How does a small protein hold a surface that is both greasy and strongly positive? That is the problem posed by this target, a STAS/SEC14 domain-containing protein from Motiliproteus. Its helices offer tryptophans, leucines and methionines, which favor nonpolar partners, but arginines stand among them and call for negative charge. A binder has to serve both demands side by side. The binder here is a 94-residue miniprotein that meets the site mostly with its β-strands. Every structure and every binding effect below is computed, not measured, and may be wrong.

The target sequence: MLMKLEQSSTGILGFLASGRLTDNDYKNFLIPAVKTAIDESGQVRLLFQLDGFRGWDIQAAWDDLIFGMEINRNVEKIAIVGDSRWEHWVARLVKALTHGEARHFSLDHVDDAWDWLED
The starting binder: GYTREEIVEEIKEEMRAILKEKFGFTDEEIAAAPEEEEYDPELGMILLEFPVGNIRSAALILNNDGEWNTAIFVKNKKTGDLELLLQETAPAEQ

A model of the two together, with the target as the first chain:
């Protein structure tokens, strides 16, 4: 499941990711929201907070790879927030696939993640 | 089916062939380049990176339901271009 966080602002989008992310979560929620923000601002900075995150189905993993390629030049920073092994791996994959910076933050440092995205 | 070590070597050989045939690197340039591997057995995920010159080739390999699922892509560090080169599956050893 994906949900947009209330702290989102112009050019800085936050999302809460929980459970297994599906192809529908990407196609019908994440991708439209990020593309709209890129159309409005040219560049975006993203926060993903992972809470009870259980990974992807294979189709969702491919959609994430393809989406990362489409937006590669438009993403300046990505913050991954959480306390599990998943957050480290997601940050590592994002860093490999994008031009921008990617950082991992623990849940008790979520304010630092938002501050970093505002720099 | 392929063990983890066997699929990694197979994909590395495929990445080397791409660097040689598509991008024109010599055997010497490829042999001198670092190979990076990161593996998480709990998540069933392997990331391979093989940077040669301005080309960073990478493969994501996922174990799902008895199959290795692989995507190979390249990033041109000079232009920023990112290209998916192939997707393939292979049986995993259980």
């Amino acid at each position: 499941m994906l949900m947009k966080l209330e702290q989102s602002s112009t050019g800085i989008l936050g999302f809460l990711a929980s459970g297994r992310l599906t192809d529908n979560d990407y196609k019908n929620f994440l991708i439209p929201a990020v593309k709209t923000a890129i159309d409005e601002s040219g560049q975006v900075r993203l926060l993903f907070q992972l809470d009870g995150f259980r990974g992807w189905d294979i189709q969702a993993a491919w959609d994430d790879l393809i989406f990362g390629m489409e937006i590669n030049r438009n993403v300046e920073k990505i913050a991954i927030v959480g306390d599990s092994r998943w957050e480290h791996w997601v940050a590592r994959l994002v860093k490999a696939l994008t031009h921008g910076e990617a950082r991992h933050f623990s849940l008790d440092h979520v304010d630092d993640a938002w501050d970093w995205l505002e720099d | 089916g392929y063990t983890r070590e066997e699929i990694v070597e197979e994909i590395k050989e495929e990445m080397r062939a791409i660097l040689k045939e598509k991008f024109g690197f010599t055997d010497e340039e490829i042999a001198a380049a670092p190979e990076e591997e990161e593996y998480d057995p709990e998540l069933g995920m392997i990331l391979l990176e093989f940077p040669v010159g301005n080309i960073r080739s990478a493969a994501l390999i996922l174990n799902n339901d008895g199959e290795w699922n692989t995507a190979i892509f390249v990033k041109n560090k000079k232009t920023g271009d990112l290209e998916l080169l192939l997707q393939e599956t292979a049986p995993a050893e259980q």

Met45 lies on the binder's second strand. The starting design has no confidently modelled position on the target, so its contacts can't be listed. Which direction does predicted binding move with Met45Ile?

Upward, by a large predicted margin, and Ile45 is carried forward into the reference. Ile45 is now modelled against the target's Trp86 and Trp89. A nonpolar side chain plausibly suits these aromatic rings, though methionine is nonpolar too, so the size of the gain isn't explained.

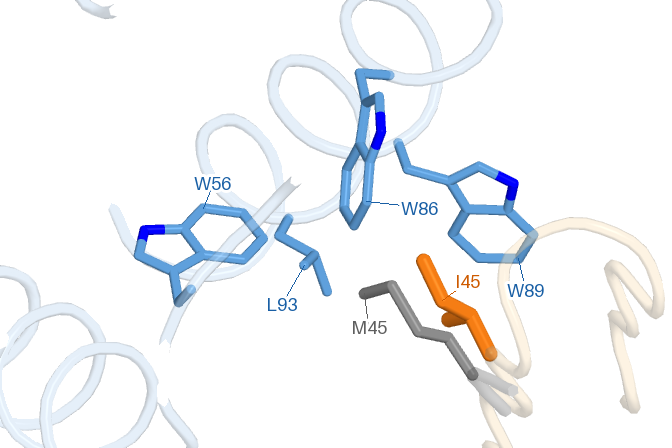
Met45Ile in close-up, with the old side chain gray, the new one orange, and the target's Trp56, Trp86, Trp89 and Leu93 blue. Here and below, any dashes link polar atoms that lie close in one sampled model; the text follows the consensus of the predictions, so the two can differ.

In the next round, binder Glu42 packs against the target's Arg85 and forms a salt bridge with it, Ala71 rests on Trp62, and Gly80 makes hydrogen bonds through its backbone to Arg73 and His99. Say what Glu42Asp/Ala71Thr/Gly80Ser does to the predicted interaction with the target.

It loosens the interaction severely, by prediction, and the reference stays as it was. The model no longer places the binder with confidence, so there are no new contacts to read. The three substitutions came together, and the blame can't be divided.

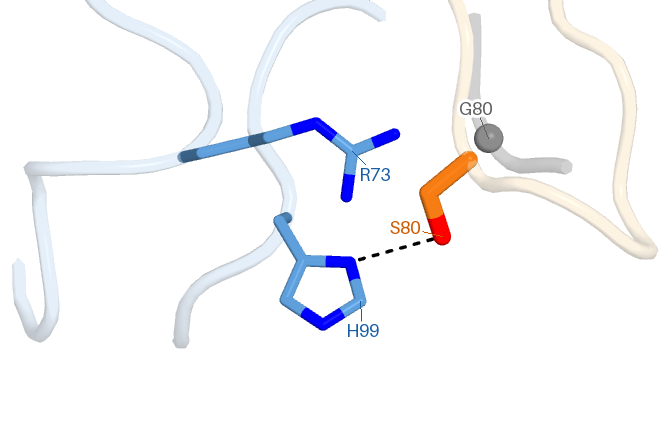
Gly80Ser in close-up, with the target's Arg73 and His99.

Binder Phe73, on strand four, packs on the target's Leu65, Met69 and Leu97. Leu82, on strand five, packs on Met69, Asn72 and Leu97. Tell me whether the Phe73Trp/Leu82Met variant gains or loses predicted affinity for the target.

It gains affinity, a plain predicted improvement, and both substitutions join the reference. Trp73 and Met82 keep all the contacts of their predecessors. Elsewhere, binder Glu38 now packs on Arg92, and Leu47 trades Trp89 for Leu93. The larger aromatic surface of Trp73 may help, but the pair isn't separated.

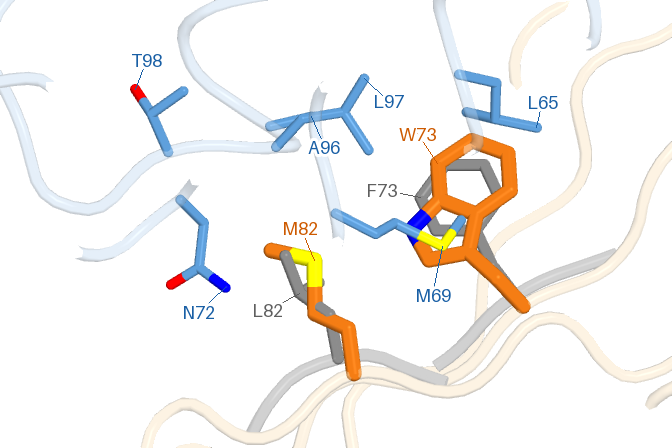
Phe73Trp and Leu82Met in close-up, with the target's Leu65, Met69, Asn72, Ala96, Leu97 and Thr98.

Leu47, on the binder's second strand, packs on the target's Arg92 and Leu93, while Asp81 forms a salt bridge with Arg73. I'd be very thankful if you could tell me whether the Leu47Lys/Asp81Leu variant loses or gains predicted affinity relative to the reference.

It loses affinity, heavily, according to the prediction, and neither substitution is kept. The confident placement disappears. One new lysine sits where the target has Arg92, and one acid facing Arg73 is gone, so charge may count against both, but this round can't weigh them separately.

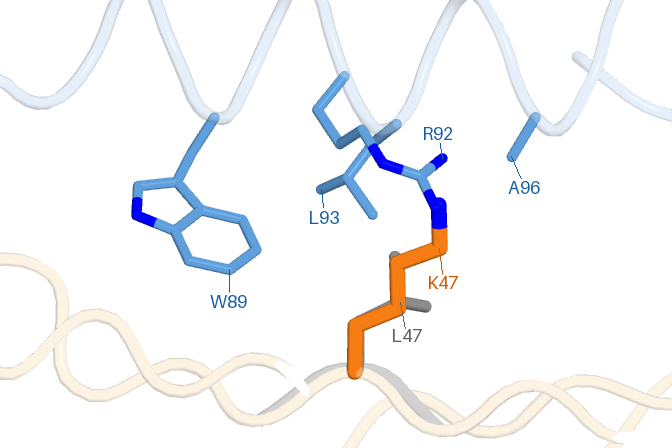
Leu47Lys in close-up, laid onto the earlier design's pose, with the target's Trp89, Arg92, Leu93 and Ala96.

Binder Glu49, also on strand two, forms a salt bridge with the target's Arg92. For the Glu49Leu variant, indicate the direction of any predicted change in binding.

Downward: predicted binding plainly deteriorates, and Glu49 stays. Leu49 has only marginal contact with Arg92, although the binder's Leu47 regains Trp89. The likely cause is the lost charge pairing, since leucine can't answer an arginine's positive charge.

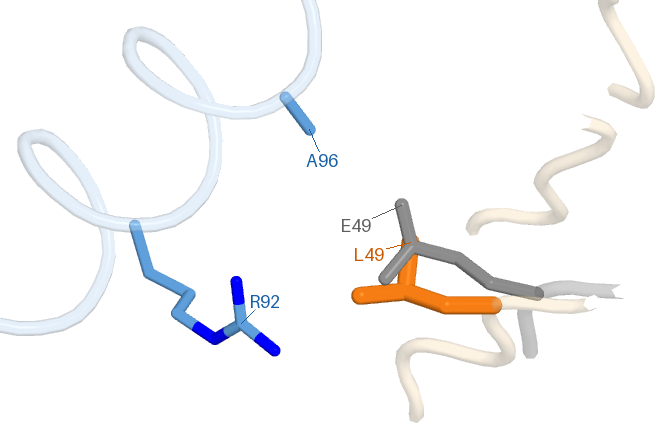
Glu49Leu in close-up, with the target's Arg92 and Ala96.

Now Leu47, still packed on the target's Arg92 and Leu93, is changed by itself. Which direction does predicted binding move with Leu47Lys alone?

Downward, again by a large predicted margin, and the reference keeps Leu47. Confident placement is lost once more. Lysine alone is therefore enough to undo the modelled complex, probably because it puts positive charge near Arg92; what Asp81Leu added earlier remains unknown.

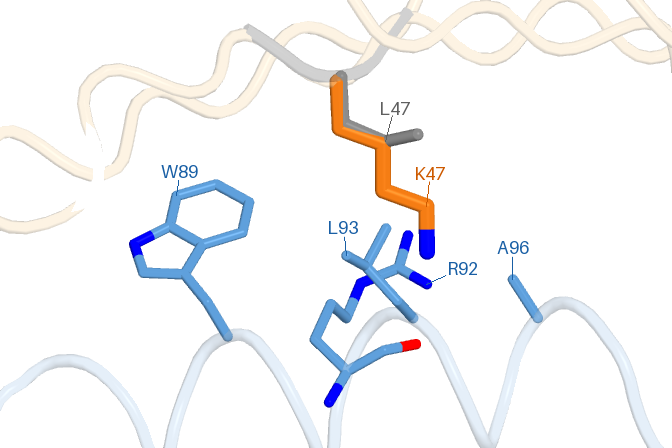
Leu47Lys as a single substitution, laid onto the earlier design's pose, with the target's Trp89, Arg92, Leu93 and Ala96.

Binder Asp40 has a salt bridge with the target's Arg85 and both a hydrogen bond to and packing against Trp89. Glu42 also pairs with Arg85, and Gln87 packs on Trp62. Say what Asp40Ala/Glu42Arg/Gln87Asn does to the predicted interaction.

It loosens the interaction drastically, in the model's estimate, and the reference is unchanged. No reliable placement survives. Two acids near Arg85 vanish and an arginine arrives, so charge repulsion is a fair suspicion, but the three effects can't be told apart.

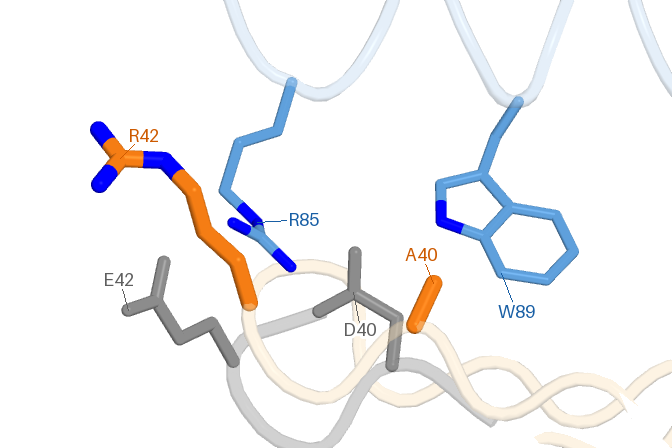
Asp40Ala and Glu42Arg in close-up, laid onto the earlier design's pose, with the target's Arg85 and Trp89.

Leu47 returns, with its contacts to the target's Arg92 and Leu93, this time facing a large aromatic replacement. Tell me whether the Leu47Trp variant gains or loses predicted affinity for the target.

It gains affinity, a plain predicted step up, and Trp47 enters the reference. Trp47 packs on Trp89, Arg92, Leu93 and Ala96, a wider footprint that probably accounts for the gain. Binder Glu36 also picks up a salt bridge with Arg92, and Glu38 a hydrogen bond to His88, while the Asp40 to Arg85 salt bridge drops out.

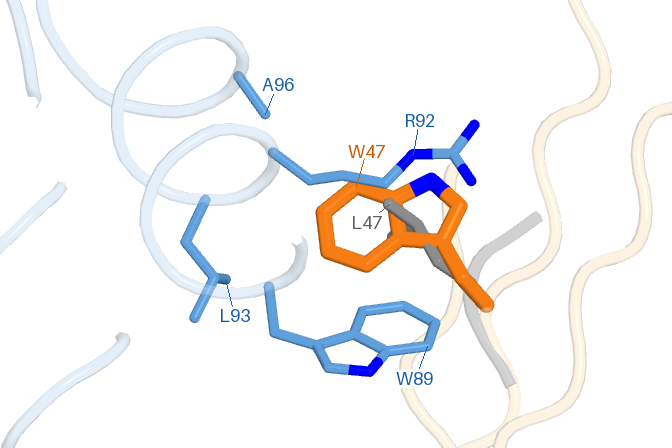
Leu47Trp in close-up, with the target's Trp89, Arg92, Leu93 and Ala96.

Gln87, on the binder's fifth strand, packs on the target's Trp62. I'd be very thankful if you could tell me whether the Gln87Tyr variant loses or gains predicted affinity relative to the reference.

It loses affinity, plainly though not drastically, by prediction, so Gln87 stays. Tyr87 still packs on Trp62, and the listed contacts don't explain the loss.

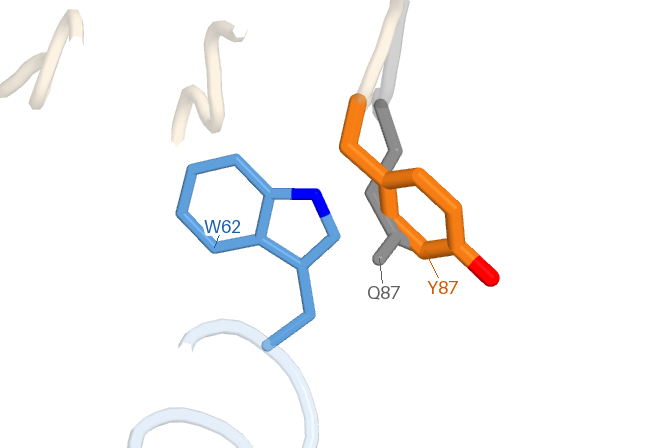
Gln87Tyr in close-up, with the target's Trp62.

Binder Asn64 makes a hydrogen bond to the target's Arg20 and packs on Ile58. Thr70 only grazes Trp62, and Met82 packs on Met69, Asn72 and Leu97. For the Asn64Glu/Thr70Ile/Met82Val variant, indicate the direction of any predicted change in binding.

Downward: predicted binding is plainly worse, and none of the three is kept. Yet Glu64 gains a salt bridge with Arg20 and holds Ile58, Ile70 grazes Trp62 as before, and Val82 gives up only Asn72. Binder Asp65 loses its own salt bridge with Arg20. These contacts don't settle the cause.

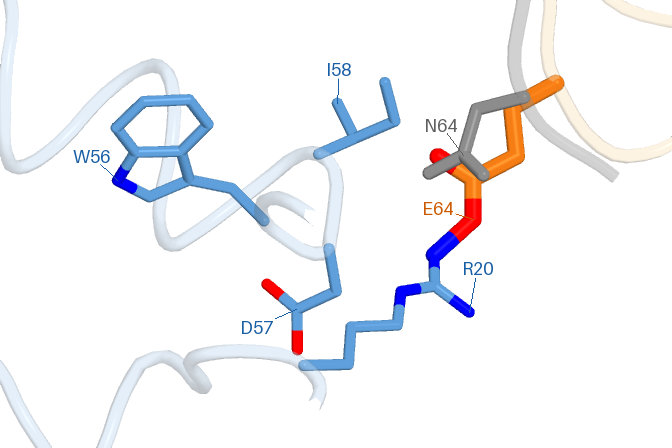
Asn64Glu in close-up, with the target's Arg20, Trp56, Asp57 and Ile58.

Two of those substitutions come back with a different partner: Ala58, on the binder's third strand, which has no steady contact with the target. Asn64 and Met82 start from the same contacts as before. Which direction does predicted binding move with Ala58Val/Asn64Glu/Met82Val?

Upward, by a plain predicted margin, and all three join the reference. Glu64 again pairs with Arg20, and Val82 keeps Met69 and Leu97. The Asp40 to Arg85 salt bridge returns, and Trp73 adds Leu93. Set against the previous round, either Thr70Ile does harm or Ala58Val helps; the comparison can't say which.

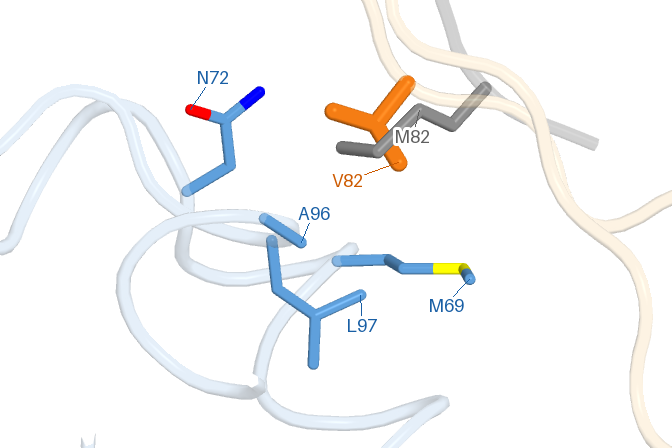
Met82Val in close-up, with the target's Met69, Asn72, Ala96 and Leu97.

Ala71, on the binder's fourth strand, packs on the target's Trp62. Say what Ala71Ser does to the predicted interaction.

It loosens the interaction greatly, by prediction, and Ala71 stays. Ser71 still touches Trp62, but hydrogen bonds from the side chains of binder Trp73 and Lys75 to the target's backbone, at Ala96 and Lys95, are lost. A polar hydroxyl may suit the indole ring less well than a plain methyl.

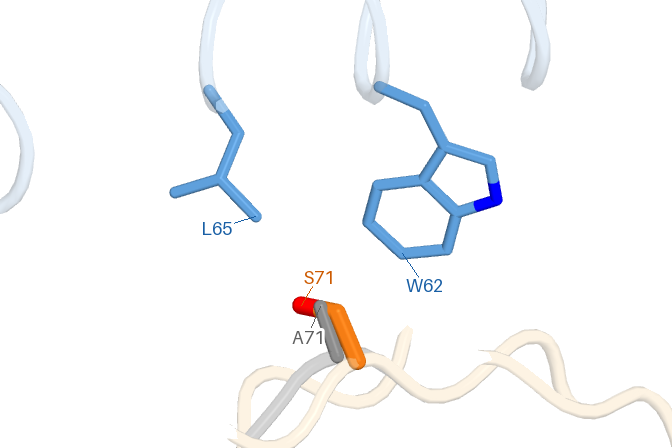
Ala71Ser in close-up, with the target's Trp62 and Leu65.

Binder Asp40 now has its salt bridge with the target's Arg85, along with its hydrogen bond to and packing on Trp89. Tell me whether the Asp40Asn variant gains or loses predicted affinity for the target.

It loses affinity, by a large predicted margin, and Asp40 remains. Asn40 still packs on Trp89, but the salt bridge and the hydrogen bond are gone. Asparagine is close to aspartate in size, so the missing negative charge is the likeliest reason.

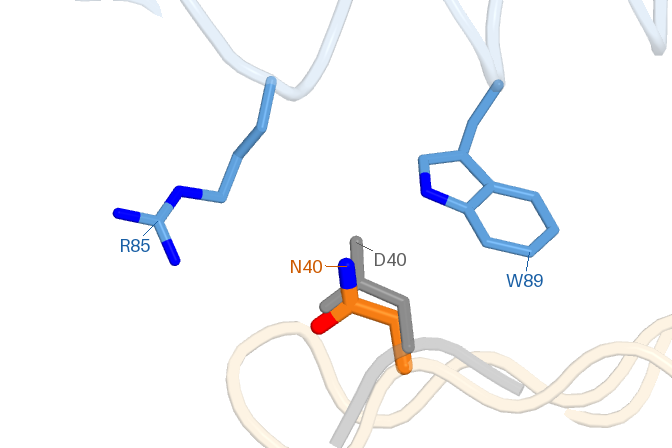
Asp40Asn in close-up, with the target's Arg85 and Trp89.

Binder Glu38 forms a salt bridge with the target's Arg92, a hydrogen bond to His88, and packing with His88 and Trp89. Ala71 and Gln87 both pack on Trp62. I'd be very thankful if you could tell me whether the Glu38Tyr/Ala71Ser/Gln87Ala variant loses or gains predicted affinity relative to the reference.

It loses affinity, and the predicted drop is large; the reference stands. The binder is no longer placed with confidence. Ala71Ser alone already carries a large predicted penalty, so the share owed to the other two is unclear.

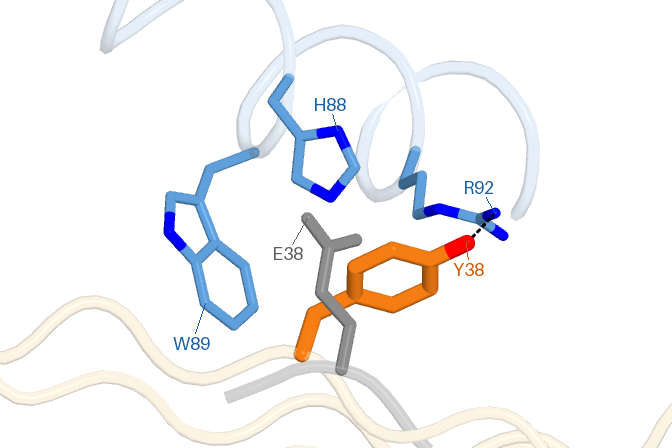
Glu38Tyr in close-up, with the target's His88, Trp89 and Arg92.

Leu84, on the binder's fifth strand, packs on the target's Ile66 and Met69. For the Leu84Ala variant, indicate the direction of any predicted change in binding.

Downward: predicted binding deteriorates sharply, and Leu84 is retained. Ala84 touches Trp62 and Met69 but no longer Ile66, and binder Leu62 comes away from Trp62. The shorter side chain probably buries too little nonpolar surface.

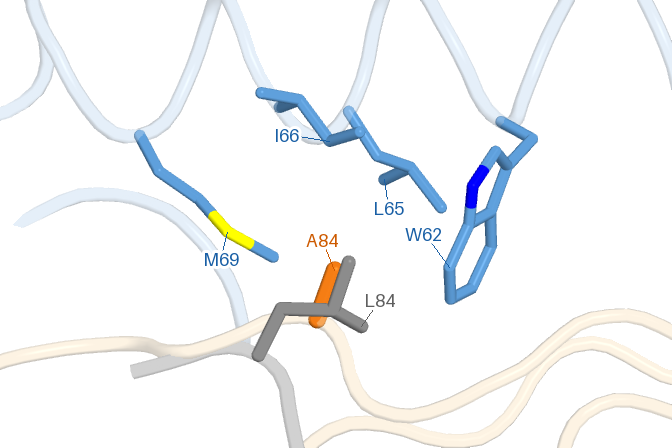
Leu84Ala in close-up, with the target's Trp62, Leu65, Ile66 and Met69.

Leu43 sits in a binder loop and packs on the target's Arg85 and Trp86. Which direction does predicted binding move with Leu43Lys?

Downward, by a large predicted margin, and Leu43 stays. There is no trustworthy placement to examine. Lysine brings positive charge close to Arg85, which is a plausible reason.

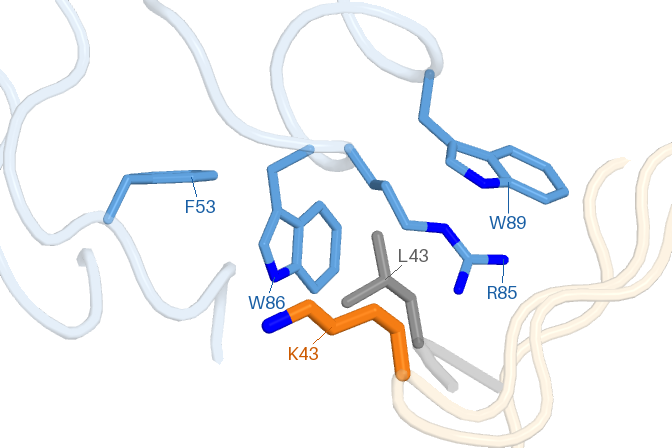
Leu43Lys in close-up, with the target's Phe53, Arg85, Trp86 and Trp89.

Binder Asp81 forms a salt bridge with the target's Arg73, and its neighbor on strand five, Leu84, packs on Ile66 and Met69. Say what Asp81Glu/Leu84Phe does to the predicted interaction.

It loosens the interaction, a plain predicted loss, and the reference is kept. Glu81 hardly reaches Arg73, and Phe84 holds Met69 but not Ile66. Both residues give up contact, so the loss can't be pinned on one.

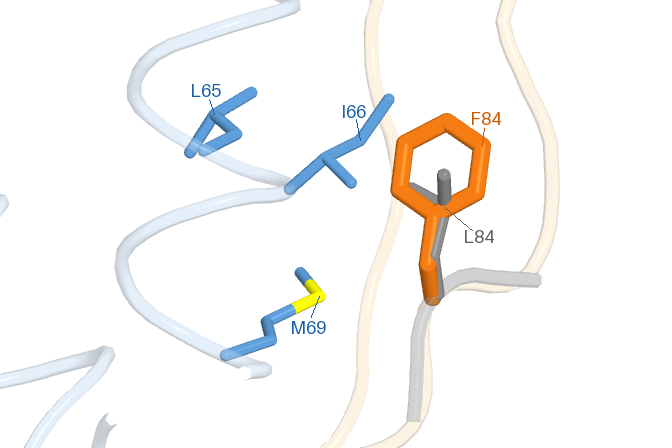
Leu84Phe in close-up, with the target's Leu65, Ile66 and Met69.

Which design stands at the end? The best is the reference formed by Ala58Val/Asn64Glu/Met82Val. Relative to the start it carries Met45Ile, Leu47Trp, Ala58Val, Asn64Glu, Phe73Trp and Leu82Val, the last reached by way of methionine. It is predicted to bind far better than the start, with a confidently modelled interface.

The final binder: GYTREEIVEEIKEEMRAILKEKFGFTDEEIAAAPEEEEYDPELGIIWLEFPVGNIRSVALILNEDGEWNTAIWVKNKKTGDVELLLQETAPAEQ

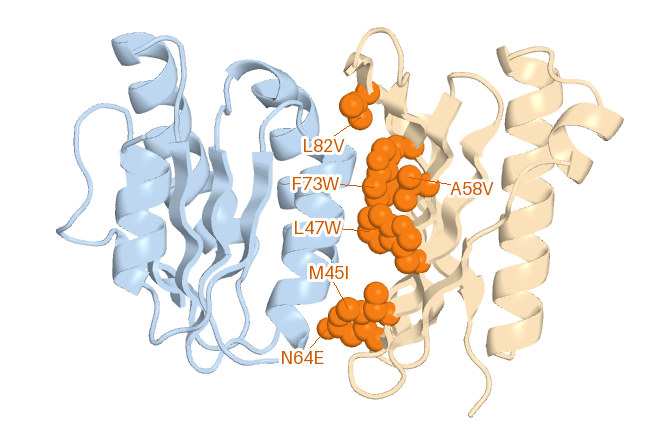
The whole final complex, with the target pale blue, the binder pale orange, and the side chains that differ from the start shown as orange spheres.

What, then, does this target want from a binder? The predictions favor acids opposite its arginines: Asp40 and Glu42 at Arg85, Glu36, Glu38 and Glu49 at Arg92, Glu64 at Arg20, and Asp81 at Arg73. The evidence is clearest for Asp40 and Glu49, which were tested alone; for Glu38, Glu42, Glu64 and Asp81 it comes only from combined substitutions.

Between those charges, the predictions favor nonpolar side chains: Leu43 and Ile45 by Trp86, broad Trp47 across Trp89 to Ala96, and Trp73, Val82 and Leu84 around Met69. Trp47 and Leu84 are supported by single substitutions, whereas the merits of Trp73 and Val82 are not isolated. Beside Trp62, small nonpolar Ala71 is preferred to serine, and Gln87 to tyrosine, the latter for no visible reason.

What should be avoided? Above all, lysine at 43 or 47, near the arginines; then loss of the charge at 40 or 49, trimming Leu84 to alanine, and a hydroxyl at 71. Isoleucine at 70 is only a suspect.